# A minibinder against an alphaproteobacterial transpeptidase

The target is a transpeptidase from Alphaproteobacteria, possibly a single domain of it: MDENILVNRSGWLCFKNKYFKCSIGSAGLSKCKHEGDKTTPVGTFKLRNGLYRADRIPKPISVIEFNKINENDGWCDDPKDILYNKRVSLPCAASHELLWRKDQLYDLIVVIGFNDKPIIANRGSAVFLHIAEPNYKATRGCVAVSYENLLELLADITVETHLTISLKD

The starting minibinder is: MKKFIKTIKKKSKKGELDKKFVKELIKELKSEEGKKAIKKFLKNRKNKRIFLKSLRKAARKYGDLELFDELSDLLSKLL

Predicted complex (target, then binder):
């Protein structure tokens, strides 16, 4: 494999010599992420399946499979729960975030393969590649790019493409 | 088939992809000849970028998400 997606601490995402502005966690990058610490994890991760608001956008054209987000979809962020860092159906007693948002940020999600094989309690959850706010406001740990840039990226990746998040510029 | 590919390129550059042409694209993508030709067209990165950008604009304009989902599925299998 020659070409991974590279994300740096300065908020740039590079793929195949193209640079896209991105947002990262408000607390920066971390080699030692924990749940709720607002960092984006350092490492090299596979891209899992994606999720999209099928009521708002067409399915992205990509080698990645995309599934619809439903109104009752959540993502468990309770480190003590057996479903920690997995998609869950609501209602759910465990702590979770909602995937069906009023804003556009989760209209398109790619699940980043962080802390998922295996899942380790309290190491962090819900680290996604998703749509950025127009001002590129820092995230709570996700990586965010513009909708158009995310679609361009997704059309150019291969099944071998990984996401590398690095302190190196 | 060369004429069809030329039409894809022309319509993409002019932003003239409409639902009728999308249905025609879907028809061609269900044939082996069409799949092969369109796959070759998409290997050129400039052609791919212009075409996919024009498709996204058409999807927003016409709002027929079911039609554009079907097209997306077929095109994704060519990648």
């Amino acid at each position: 494999m020659d070409e991974n997606i590279l994300v740096n601490r300065s908020g740039w995402l590079c793929f195949k010599n193209k640079y896209f502005k991105c947002s990262i966690g408000s607390a920066g990058l971390s080699k030692c992420k924990h749940e709720g610490d607002k960092t984006t994890p350092v490492g090299t991760f596979k891209l899992r399946n994606g999720l999209y608001r099928a009521d708002r956008i067409p399915k992205p054209i990509s080698v990645i499979e995309f599934n619809k987000i439903n109104e009752n979809d959540g993502w468990c962020d309770d480190p003590k729960d057996i479903l920690y860092n997995k998609r869950v159906s609501l209602p759910c007693a465990a702590s979770h975030e909602l995937l069906w948002r009023k804003d556009q940020l989760y209209d398109l999600i790619v699940v980043i393969g962080f802390n998922d094989k295996p899942i380790i309690a309290n190491r962090g959850s819900a680290v996604f590649l998703h749509i950025a706010e127009p001002n590129y406001k820092a995230t709570r740990g996700c990586v965010a790019v513009s909708y158009e840039n995310l679609l361009e990226l997704l059309a150019d990746i291969t099944v071998e493409t990984h996401l590398t998040i690095s302190l190196k510029d | 088939m060369k004429k069809f590919i030329k039409t894809i390129k022309k319509k993409s550059k002019k932003g003239e992809l409409d639902k009728k042409f999308v249905k025609e694209l879907i028809k061609e993508l269900k044939s082996e000849e069409g799949k092969k030709a369109i796959k070759k067209f998409l290997k050129n990165r400039k052609n791919k970028r212009i075409f996919l950008k024009s498709l996204r604009k058409a999807a927003r304009k016409y709002g027929d998400l079911e039609l554009f989902d079907e097209l997306s599925d077929l095109l994704s299998k060519l990648l």

All structures and outcomes here are computed predictions, which may well hold but have not been checked by measurement.

## Helix 4 near the target's Asp156

What does Lys48Arg, in the binder's helix 4, do to the starting design? Predicted affinity falls. Lysine lies against target Ala155, hydrogen-bonds to its backbone and forms a salt bridge with target Asp156. Arginine keeps only the bridge, so its broader tip may fit less neatly here. The starting design remains the incumbent, the best so far.

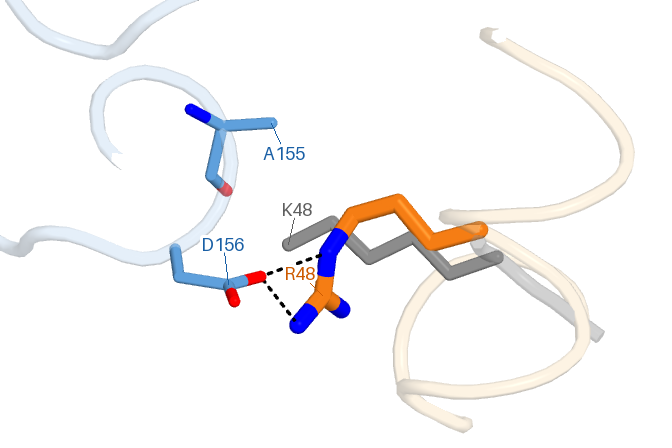
Lys48Arg near target Ala155 and Asp156, with the old side chain gray, the new one orange and target residues blue. Dashes in these pictures mark polar contacts in a single prediction; the description keeps to bonds found in a majority of the models.

What about Arg45Glu, a turn earlier in that helix? The design ranks about the same, and the swap is not kept. Arginine touches target Lys16 and pairs with target Asp156, whereas glutamate puts a like charge near that aspartate. The contacts do not explain why this costs so little.

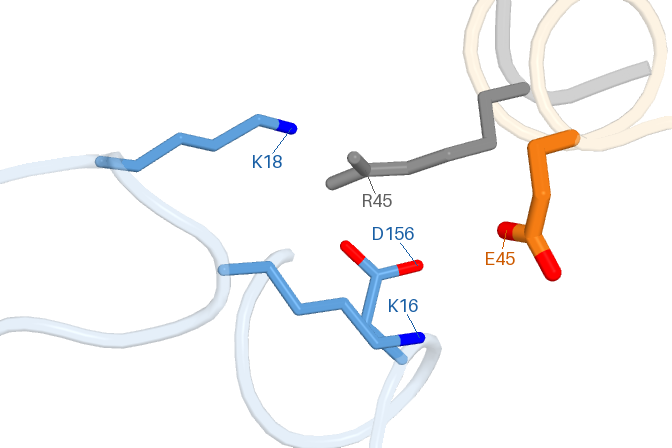
Arg45Glu with target Lys16, Lys18 and Asp156.

## The binder's C-terminal end

How does Ser76Tyr, late in helix 5, fare? It ranks far worse than the incumbent and is dropped. Serine hydrogen-bonds to the backbone of target Ser62, while the tyrosine variant cannot be placed reliably on the target. A spot so close to the target's main chain probably lacks room for a ring.

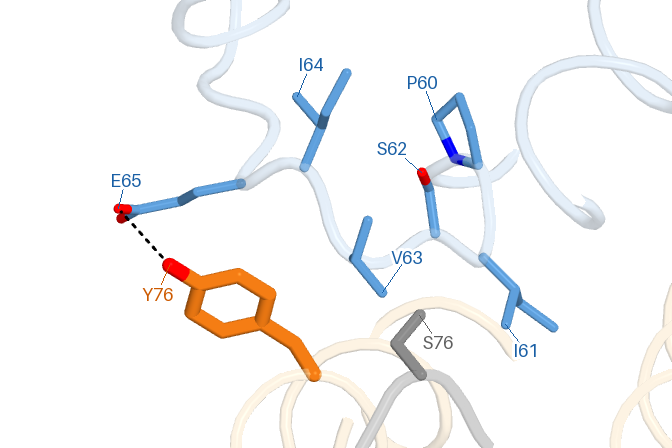
Ser76Tyr beside the target stretch from Pro60 to Glu65.

And Leu79Tyr, at the binder's tip? By the model, this variant is less likely to bind, so leucine stays. Leucine rests on target Ile61 and Ser62. Tyrosine keeps Ile61, leaves Ser62, and reaches target Val63 and Ala155, hydrogen-bonding to the latter's backbone. These contacts do not account for the decline, and a longer reach need not mean a better fit.

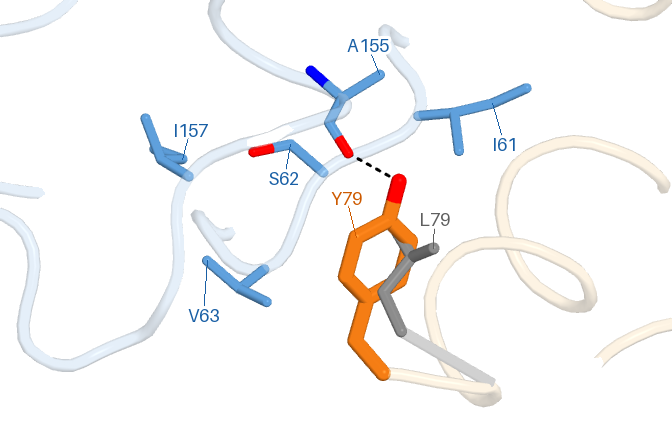
Leu79Tyr among target Ile61, Ser62, Val63, Ala155 and Ile157.

## The face of helix 4

What follows from Leu52Ser in the binder? Predicted affinity falls sharply, and the swap is discarded. Leucine only grazes target Ile61 and Ala155, yet with serine the model finds no dependable binding arrangement. A small polar group probably leaves this nonpolar patch uncovered.

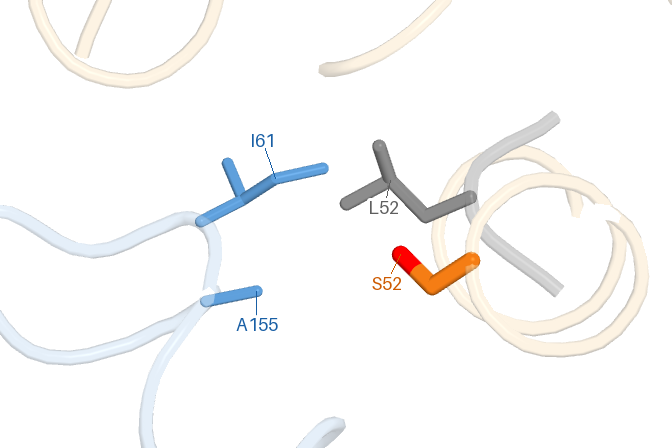
Leu52Ser facing target Ile61 and Ala155.

What follows from Leu52Phe at the same position? The design ranks better and becomes the incumbent. The ring settles against target Ile61 and Ala155, plausibly filling space that leucine leaves open. The gain comes even though binder Lys48 eases off target Ala155, binder Ala59 leaves target Pro58, and binder Arg45 nears the like charge of target Lys16.

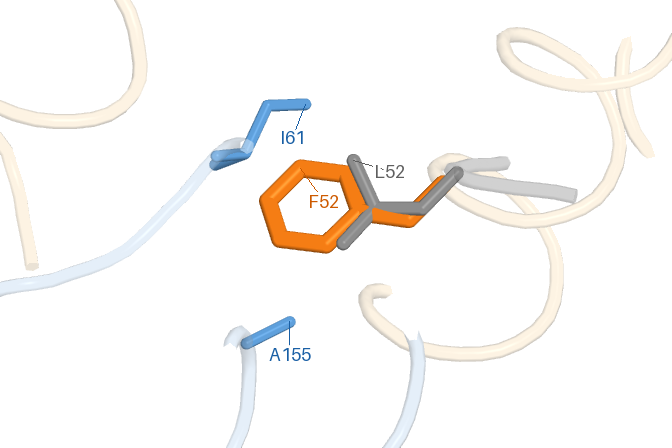
Leu52Phe facing target Ile61 and Ala155.

With Phe52 in place, what does the binder swap Arg56Tyr do? Predicted affinity rises, making this the new incumbent. Arginine forms a salt bridge with target Glu148 and touches target Leu151. Tyrosine gives up the bridge but keeps Leu151, adds the target's Pro58, Pro60 and Ile61, and hydrogen-bonds to the Ile61 backbone. A ring with a polar tip seems well suited to this nonpolar surface edged by main chain. Nearby, binder Ala59 regains target Pro58, and binder Asp69 draws against target Tyr52 and Lys59.

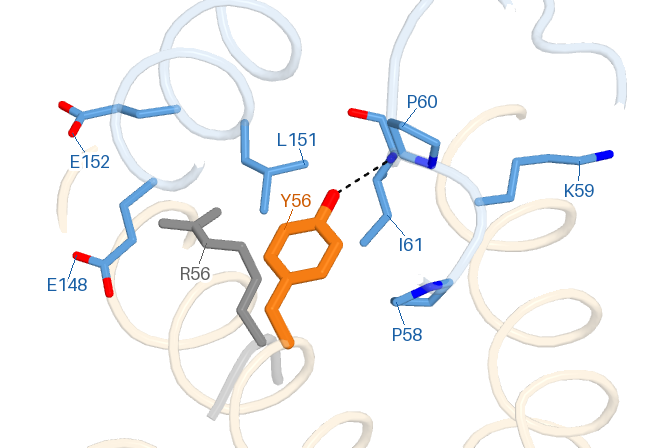
Arg56Tyr with target Pro58 to Ile61, Glu148, Leu151 and Glu152.

How does Lys48Arg fare in a binder carrying Phe52 and Tyr56? The ranking is essentially unchanged, and lysine stays. Arginine again loses close packing with target Ala155 and keeps the bridge to target Asp156, but this time it also holds the hydrogen bond to the Ala155 backbone. That, or new contacts from binder Arg45 to target Lys16 and Asp156, may be why the earlier penalty disappears.

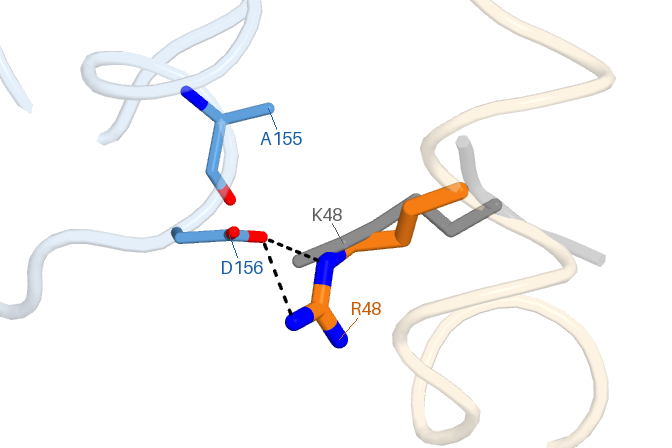
Lys48Arg beside target Ala155 and Asp156.

What about its neighbor, with Arg49Lys? Predicted affinity holds steady, so the incumbent stands. Both side chains form a salt bridge with target Glu152 and sit near the like charge of target Lys18. Lysine also lies against Glu152, to no evident benefit. Either positive residue appears to serve.

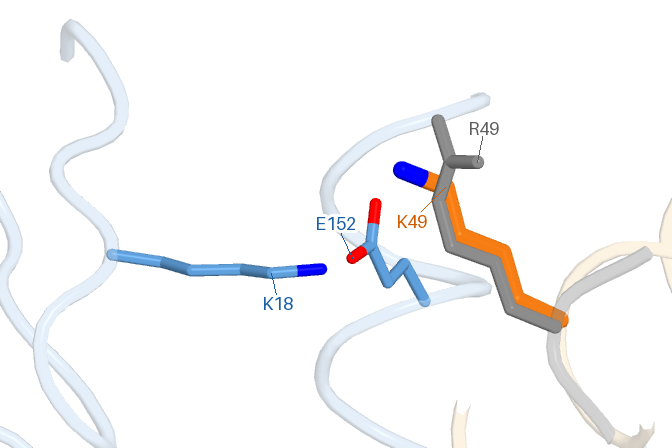
Arg49Lys with target Lys18 and Glu152.

## Along the target's Pro58 to Ile61 loop

Where does Asp69Ser, in the binder's helix 5, leave the design? It ranks about level with the incumbent and is not adopted. Aspartate touches target Tyr52 and Lys59, hydrogen-bonding to the former and to the latter's backbone. Serine keeps only the Lys59 contacts, and binder Tyr56 and Ser72 lose touch with target Pro60. The link to Tyr52 therefore looks dispensable.

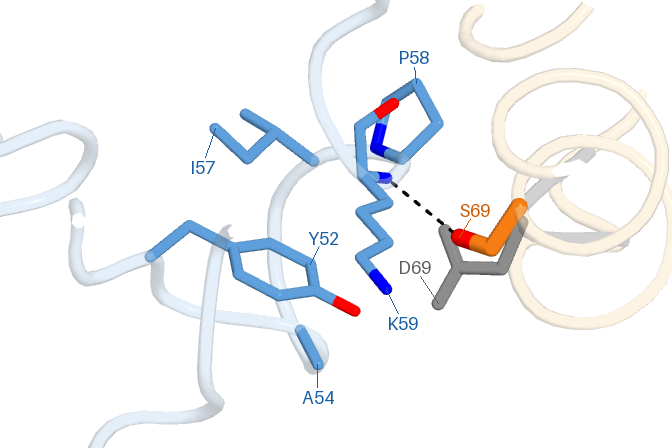
Asp69Ser with target Tyr52, Ala54 and Ile57 to Lys59.

And Asp69Val? The model makes this variant far less likely to bind, and it is set aside. No convincing complex emerges. Aspartate and serine can both hydrogen-bond to the backbone of target Lys59, which valine's branched, nonpolar side chain cannot do. Losing that bond, perhaps with some crowding, is the likely cause.

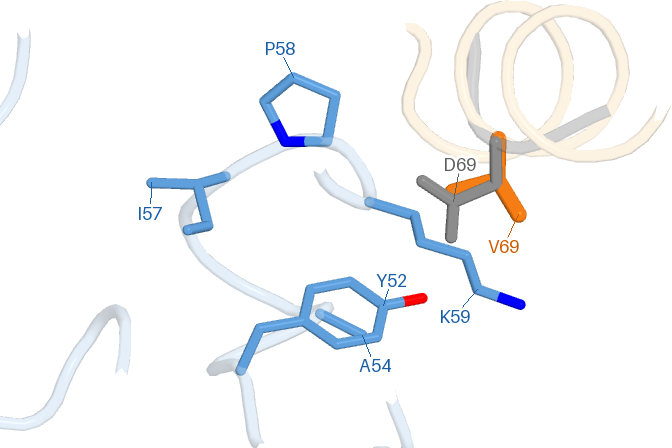
Asp69Val laid onto the earlier design's pose, with target Tyr52, Ala54 and Ile57 to Lys59.

What happens a turn along helix 5, with Ser72Tyr? Predicted affinity drops steeply, so serine stays. It nestles against target Lys59 and hydrogen-bonds to the backbone of both Lys59 and Pro60. The tyrosine variant has no trustworthy placement, probably because the helix runs too close to the loop to admit a ring.

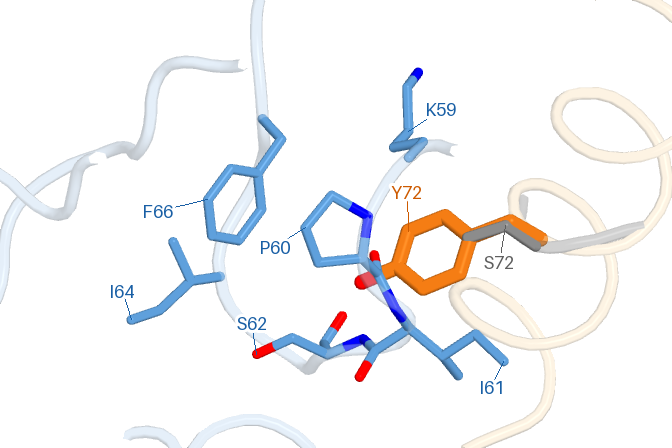
Ser72Tyr laid onto the earlier design's pose, with target Lys59 to Ser62, Ile64 and Phe66.

How does Ser72Ala compare? Its rank hardly moves, and the incumbent is unchanged. Alanine still touches target Lys59 but forfeits the backbone hydrogen bonds, and binder Leu65 slips off target Asp55. Small size appears to matter more here than the hydroxyl.

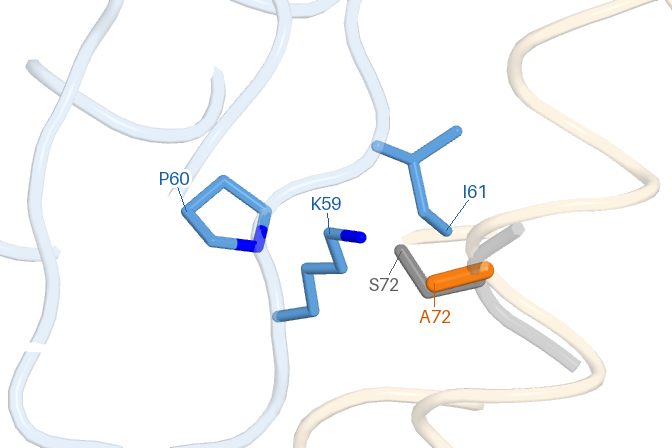
Ser72Ala beside target Lys59, Pro60 and Ile61.

What does Ala59Ser do, back in the binder's helix 4? By the model, binding is about as likely as before, and alanine is retained. Both residues rest on target Pro58, and the added hydroxyl finds no partner on the target. Either small side chain seems to fit.

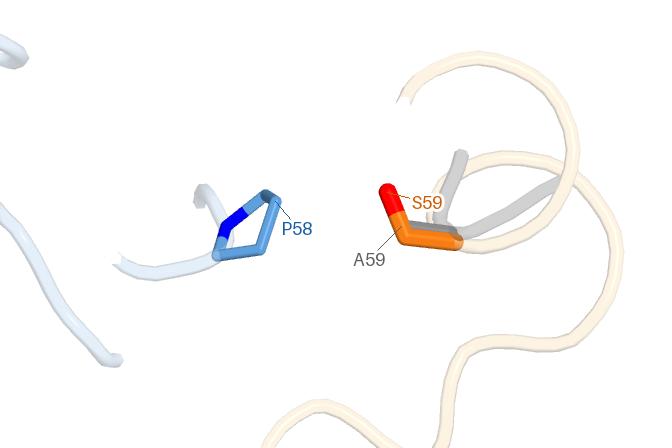
Ala59Ser beside target Pro58.

What comes of Asp73Glu in helix 5? Predicted affinity is much the same, so the swap is not carried forward. The longer glutamate keeps the salt bridge to target Lys59 but no longer lies against it. Binder Asp69 also loosens from target Tyr52, and binder Ser72 loses its bond to target Pro60. The preserved charge pair may be enough.

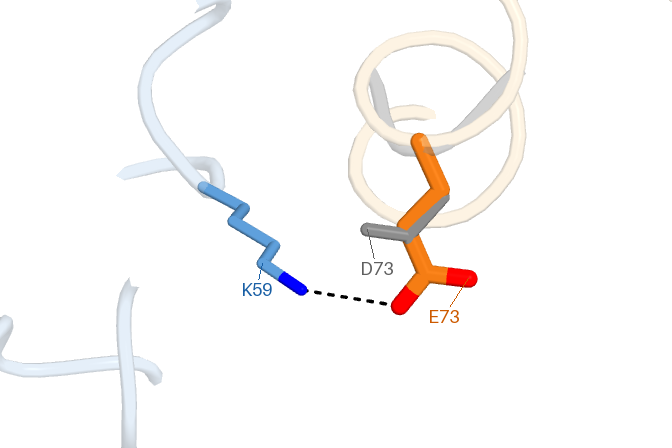
Asp73Glu beside target Lys59.

How does the binder take Ser72Glu? It ranks far worse, and the incumbent stands. Serine's snug contact with target Lys59 and Pro60 gives way to a complex the model cannot settle on. Although the lysine offers an opposite charge, glutamate is probably too long for the gap and may push its own charge toward backbone oxygens. This fits alanine being tolerated and tyrosine not.

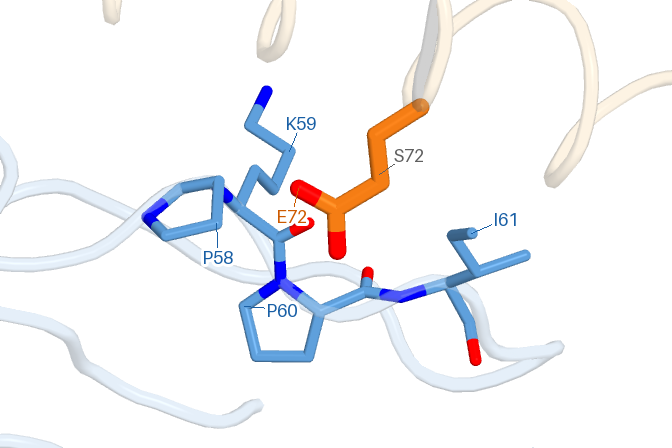
Ser72Glu laid onto the earlier design's pose, with target Pro58 to Ile61.

What is the effect of Tyr56Gly in helix 4? Predicted affinity falls a long way, and tyrosine stays. Glycine has no side chain to cover target Pro58, Pro60, Ile61 and Leu151 or to bond with the Ile61 backbone, and the binder's placement becomes uncertain. Its flexibility may also weaken the helix.

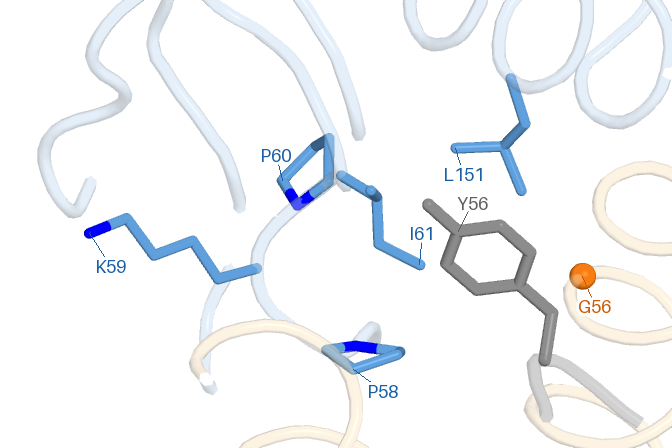
Tyr56Gly with target Pro58 to Ile61 and Leu151.

## Helix 4 beside the target's Ala155

Where does the binder swap Lys48Glu lead? The variant is far less likely to bind, by the model, and is not kept. No reliable complex is found. Glutamate can replace neither lysine's hydrogen bond to the backbone of target Ala155 nor its bridge to target Asp156, which it would probably repel. Arginine's milder outcomes also suggest a need for positive charge here.

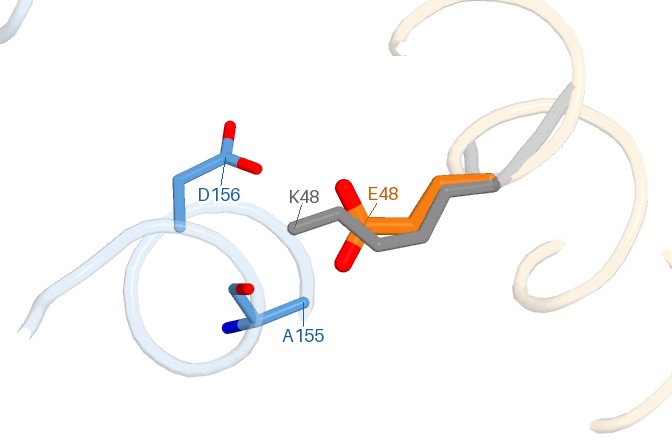
Lys48Glu laid onto the earlier design's pose, with target Ala155 and Asp156.

## What this target wants

The best design carries Leu52Phe and Arg56Tyr. It ranks far better than the start, and the model is confident in its interface.

Its sequence is: MKKFIKTIKKKSKKGELDKKFVKELIKELKSEEGKKAIKKFLKNRKNKRIFFKSLYKAARKYGDLELFDELSDLLSKLL

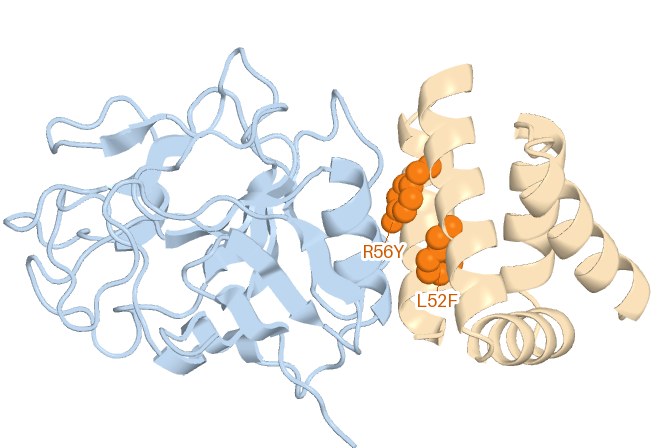
The whole final complex, with the target pale blue, the binder pale orange and the side chains that differ from the start as orange spheres.

The predictions favor aromatic rings on helix 4: phenylalanine at binder position 52, over target Ile61 and Ala155, and tyrosine at 56, against the target's proline-bearing loop and Leu151. They also favor a positive residue at binder position 48, preferably lysine, facing target Asp156.

Along helix 5, the model prefers compact residues near the target's backbone: aspartate or serine at 69, serine or alanine at 72, and serine over tyrosine at 76. Binder positions 45, 49, 59 and 73 tolerate the swaps tried. Binder Leu65 and Leu75 also touch the target loop but are untested.

The predictions argue against stripping the bulk from binder positions 52 and 56, and against glutamate at 48, valine at 69, large side chains at 72, and tyrosine at 76 or 79.